# Mutating an antibody Fv against a copper-exporting ATPase

The target is putative copper-exporting P-type ATPase A from Methanosarcinaceae.

Target sequence: MTQEIININGMMCGHCQATVEKAIKAVKGVKNVKVDLEKKQAAVEYDDAATDMSKIKKAVTDAGYEVVV

Starting Fv, numbered sequentially along each chain: VH: QVQLQQSRAELARPGASVKMSCKASGYTYTGYTIQWVKQRPGQALEWIGYIDMSNGYTKNNQKFKDKATLTADKSSSTAYMQLSSLTSDDSAVYYCARMDYDIMYWGQGTTLTVSS VL: DIVLTQSPAILSVTPGDSVSLSCRASQSVDDAFHWYQQRSHESPRLLITYATTLESGIPSRFSGNGSGTDFTLNINSVETEDFGMYFCQQPYRNTITFGGGTKLEIK

All structures and outcomes here are computed predictions, not measurements.

1. What does light-chain A32P do in CDR-L1? Predicted binding stays about the same, so the starting design remains the current lead. Proline, like alanine, offers a compact nonpolar surface to target H15. Light-chain D31 gains a hydrogen bond to that histidine while light-chain Y92 loses contact with it, possibly an even trade.

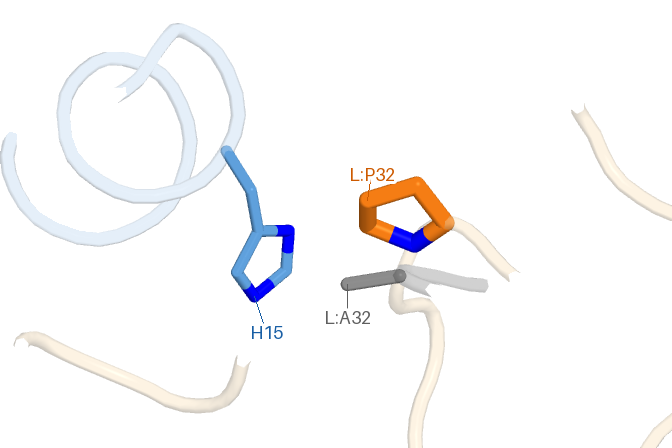
Light-chain A32P beside target H15, with the old side chain gray, the new one orange and the target blue. Throughout, dashed lines are the polar contacts of just the one model drawn; the discussion ignores those that don't recur across predictions.

2. How does heavy-chain Y101K fare in CDR-H3? It is computed to be roughly neutral and is not kept. Tyrosine rests against target L37, whereas the flexible lysine only grazes target M12 and C13. Heavy-chain D102 takes over contact with C13 from heavy-chain M99 and light-chain P91, suggesting that the loops can rearrange at little cost.

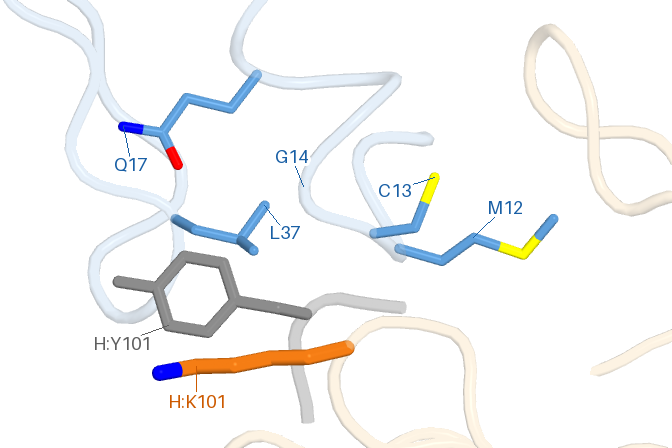
Heavy-chain Y101K with target M12, C13 and L37.

3. Does heavy-chain T30S, in CDR-H1, matter? This variant is predicted to bind better and becomes the current lead. Threonine hardly reaches target E38, but serine hydrogen-bonds to it, perhaps because the hydroxyl turns more freely without a neighboring methyl group. Light-chain N94 also gains a hydrogen bond to the target G10 backbone, while light-chain P91 loses its packing against target C13.

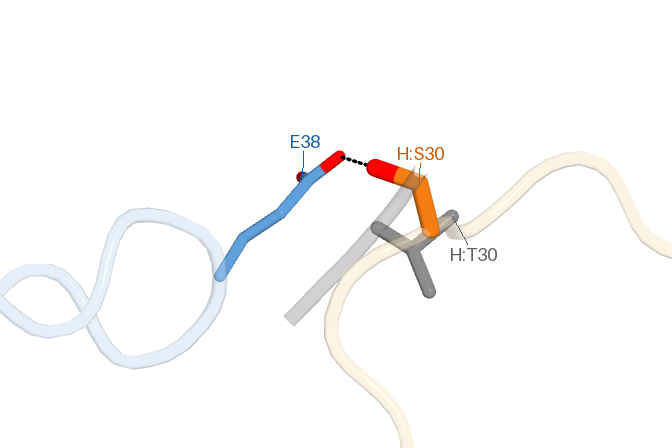
Heavy-chain T30S beside target E38.

4. What follows from heavy-chain Y50L in CDR-H2? The variant is expected to be a weaker binder and is set aside. Tyrosine hydrogen-bonds to the target G10 backbone and lies against target M12. Leucine only brushes M12 and is probably too short to replace the ring. Heavy-chain T33 also loses its packing with M12, and heavy-chain S30 its bond to target E38.

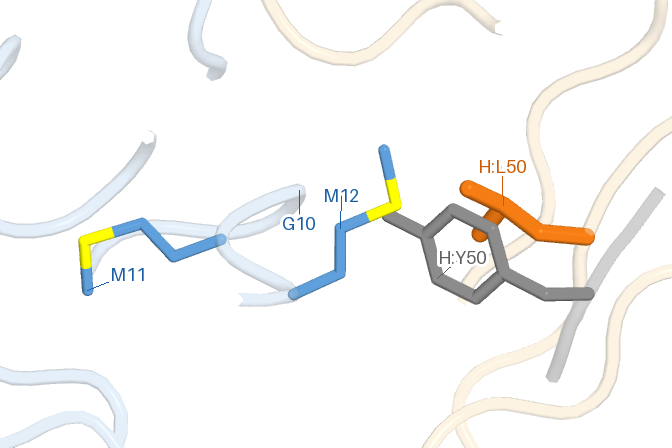
Heavy-chain Y50L with target G10, M11 and M12.

5. What happens with heavy-chain G31S in CDR-H1? The mutation is predicted to diminish binding, so glycine stays. Its backbone hydrogen bond to target K40 gives way to a serine bond with the target E38 backbone, and heavy-chain S30 loses its own bond to E38. These losses apparently outweigh new contacts from light-chain P91 to target C13 and light-chain R93 to the target D62 backbone.

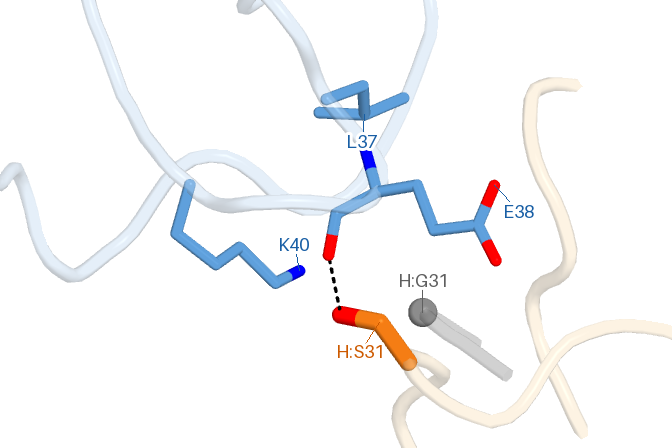
Heavy-chain G31S with target L37, E38 and K40.

6. How does heavy-chain Y57H, in CDR-H2, compare with the current lead? It is predicted to bind far worse and is dropped. Tyrosine covers target N9 and G10, a job the smaller, more polar histidine may do poorly. The variant cannot be placed reliably on the target, however, so there are no new contacts to check that explanation against.

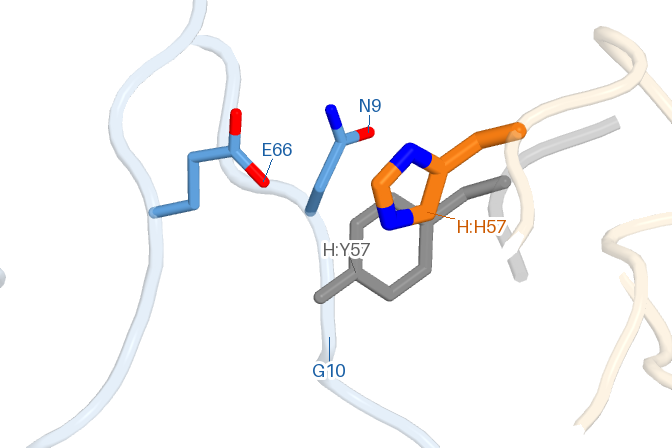
Heavy-chain Y57H with target N9, G10 and E66.

7. What comes of pairing light-chain Y92F and R93G in CDR-L3? The pair is computed to be unfavorable, and neither mutation is kept. Phenylalanine preserves tyrosine's contact with target H15, but glycine loses arginine's hydrogen bond to the target A63 backbone and makes no lasting contact. That loss, or a looser loop, could be responsible, though neither mutation is tested alone.

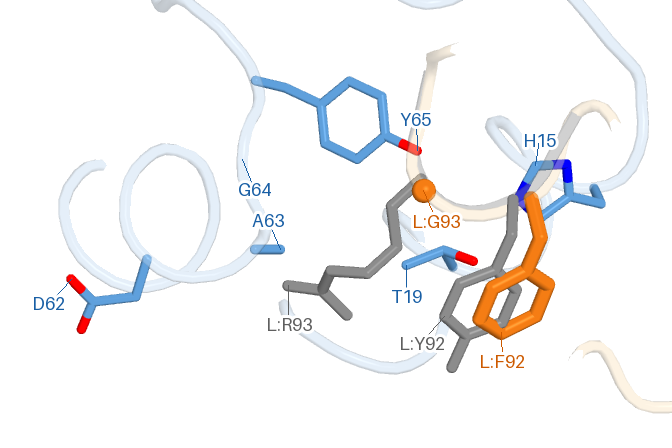
Light-chain Y92F and R93G with target H15, T19, D62 and A63.

8. What is the effect of heavy-chain Y50F in CDR-H2? It is predicted to boost binding and joins the current lead. Removing the hydroxyl gives up the hydrogen bond to the target G10 backbone, yet the ring now sits against both G10 and target M12. Light-chain N94 also gains contact with M12. Taken with the leucine result, this suggests that the site needs the aromatic ring more than the bond.

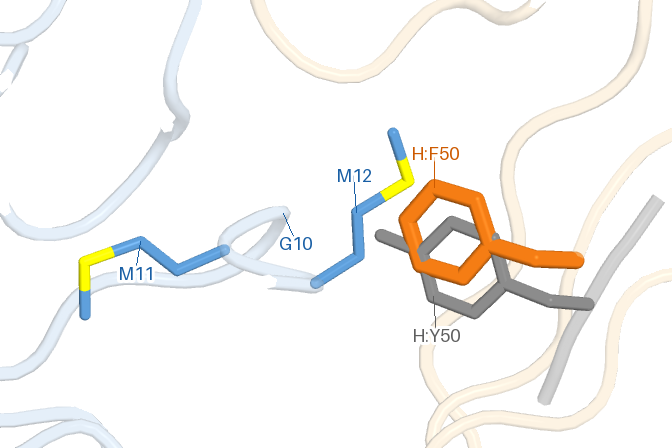
Heavy-chain Y50F with target G10, M11 and M12.

9. How do heavy-chain G31D in CDR-H1 and light-chain Y50R in CDR-L2 perform together? The result is expected to be a weaker binder, so the current lead stands. Neither charged side chain engages the target steadily. Gone are glycine's backbone bond to target K40, tyrosine's packing and hydrogen bond with target H15, and the heavy-chain S30 bond to target E38. New bonds to the target G14 and G64 backbones seem not to compensate, and the cost cannot be assigned to either mutation.

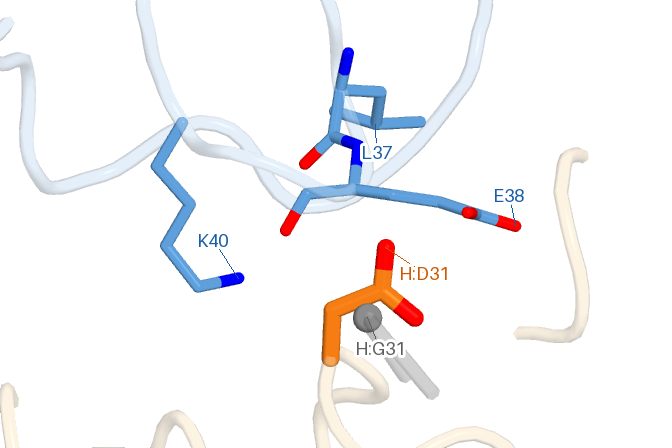
Heavy-chain G31D with target L37, E38 and K40.

10. What does light-chain P91L change in CDR-L3? It is computed to be favorable and is carried forward. Proline only skims target M12, C13 and H15, while the longer leucine settles against C13, plausibly filling nonpolar space. Heavy-chain Y101 gains a backbone-to-backbone hydrogen bond with target G14, and light-chain N94 bonds to the target G64 backbone. In exchange, heavy-chain M99 lets go of M12 and light-chain Y50 of H15.

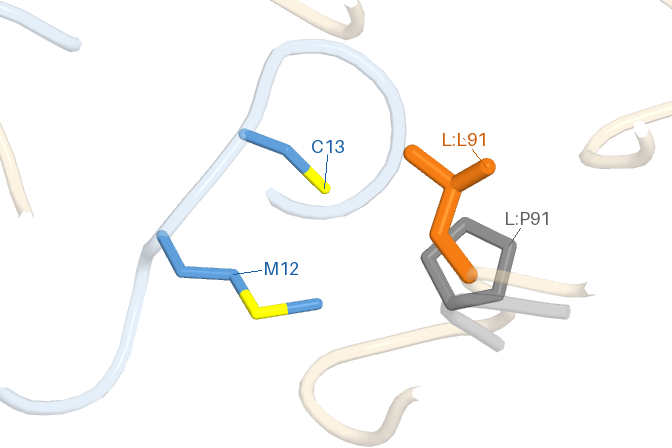
Light-chain P91L with target M12 and C13.

11. How does heavy-chain Y101K behave in this new background? Predicted binding is again about level, and tyrosine stays. Lysine loses the ring's packing against target G14 but keeps the hydrogen bond to it. That bond uses only backbone atoms, which may explain why the side chain matters little here.

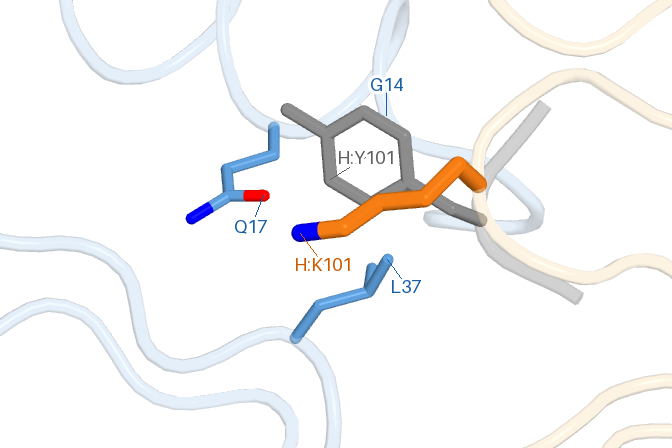
Heavy-chain Y101K with target G14, Q17 and L37.

12. What about heavy-chain T33P in CDR-H1? The variant is predicted to bind worse and is discarded. Both residues touch target M12, but only threonine hydrogen-bonds to its backbone. Proline has neither a hydroxyl nor a backbone NH to donate, a likely source of the cost. The bond between heavy-chain Y101 and target G14 disappears too.

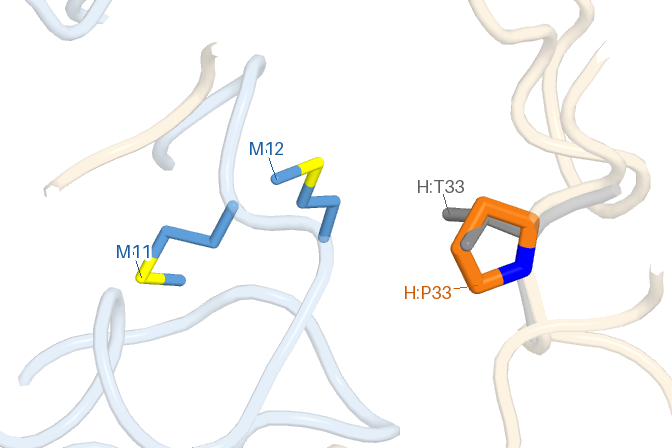
Heavy-chain T33P with target M11 and M12.

13. Where does heavy-chain F50T, in CDR-H2, leave the design? A far weaker binder is expected, so phenylalanine is retained. Threonine still meets target M12 but no longer covers target G10. Hydrogen bonds from light-chain N94 to G10 and heavy-chain D102 to target G14 also vanish, suggesting that the large ring helps seat this whole stretch of the target.

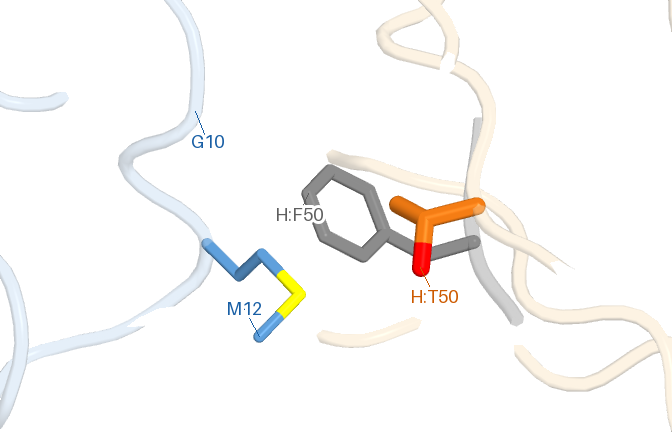
Heavy-chain F50T with target G10 and M12.

14. What results from combining heavy-chain Y32S in CDR-H1 with heavy-chain D102E in CDR-H3? Binding is predicted to be essentially unchanged, and neither is adopted. Serine loses only tyrosine's faint contact with target K40. The longer glutamate gives up aspartate's hydrogen bonds to the target G14 and H15 backbones. New packing of heavy-chain S30 with target E38, and heavy-chain M99 with target M12, may offset this.

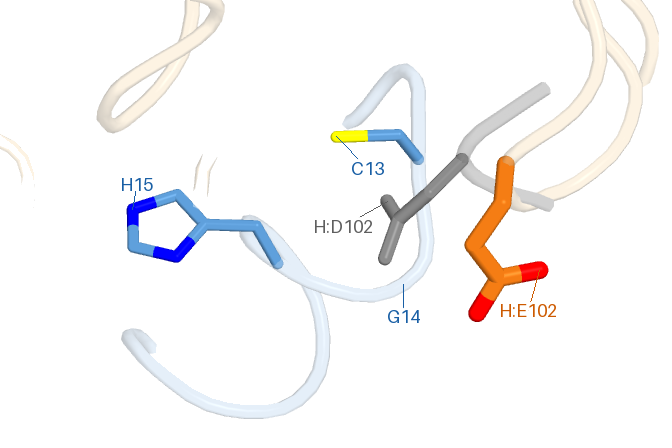
Heavy-chain D102E with target C13, G14 and H15.

15. How do heavy-chain M53L in CDR-H2 and light-chain A32P in CDR-L1 fare as a pair? Together they are predicted to boost binding, and both are kept. Neither methionine nor leucine holds a target contact, and proline meets target H15 as alanine does. Elsewhere, light-chain D30 gains a salt bridge to target K22, light-chain D31 bonds to H15, and heavy-chain Y57 reaches target E66. Contacts lapse between heavy-chain Y29 and target E38, heavy-chain G31 and target K40, and light-chain L91 and target C13. The effect looks indirect, and since A32P alone is neutral in a different background, neither mutation can be given the credit.

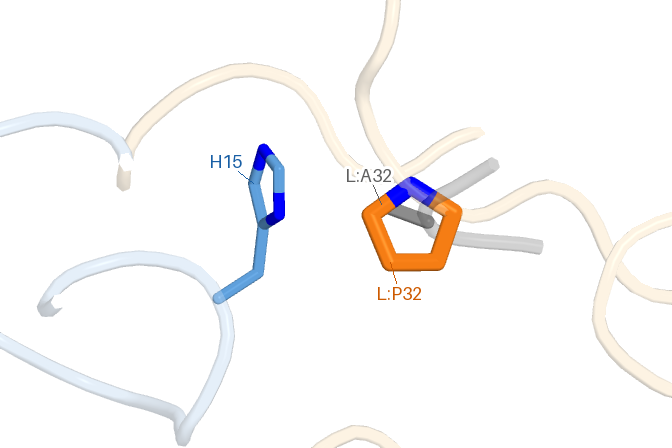
Light-chain A32P beside target H15.

The best design overall is variant 15: VH: QVQLQQSRAELARPGASVKMSCKASGYTYSGYTIQWVKQRPGQALEWIGFIDLSNGYTKNNQKFKDKATLTADKSSSTAYMQLSSLTSDDSAVYYCARMDYDIMYWGQGTTLTVSS VL: DIVLTQSPAILSVTPGDSVSLSCRASQSVDDPFHWYQQRSHESPRLLITYATTLESGIPSRFSGNGSGTDFTLNINSVETEDFGMYFCQQLYRNTITFGGGTKLEIK

It carries heavy-chain T30S, Y50F and M53L with light-chain A32P and P91L. It is predicted to bind far better than the starting design, and its interface is modelled with confidence.

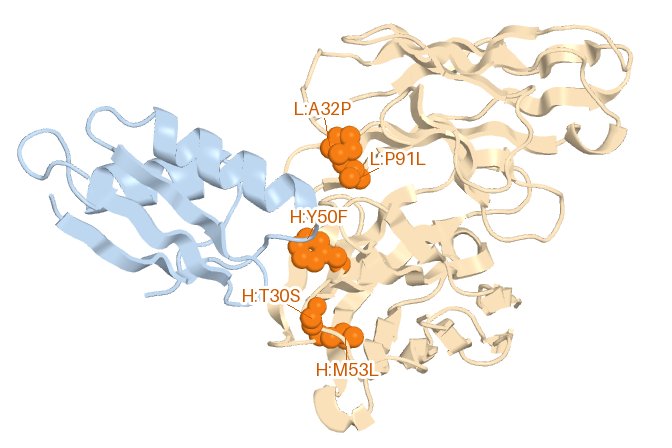
The final complex, with the target pale blue, the binder pale orange and the side chains that differ from the start as orange spheres.

The predictions favor a binder that surrounds target N9 through H15 with nonpolar surfaces and backbone hydrogen bonds. On the heavy chain, that means aromatic F50 over target G10 and M12, the large Y57 ring over target N9 and G10, and a hydrogen-bonding T33 at the M12 backbone. Small residues suit heavy-chain positions 30 and 31, serine and glycine respectively, while acidic heavy-chain D52 pairs with target K40. Heavy-chain position 101 accepts tyrosine or lysine.

On the light chain, the favored design has nonpolar leucine at 91, I96 against target M12, polar N94 and R93 bonding to the target backbone, and acidic D30 and D31 facing target K22 and H15. The predictions argue most strongly against threonine at heavy-chain 50 and histidine at heavy-chain 57. They also disfavor leucine at heavy-chain 50, proline at heavy-chain 33, serine at heavy-chain 31, and the paired mutations that remove light-chain R93 or Y50.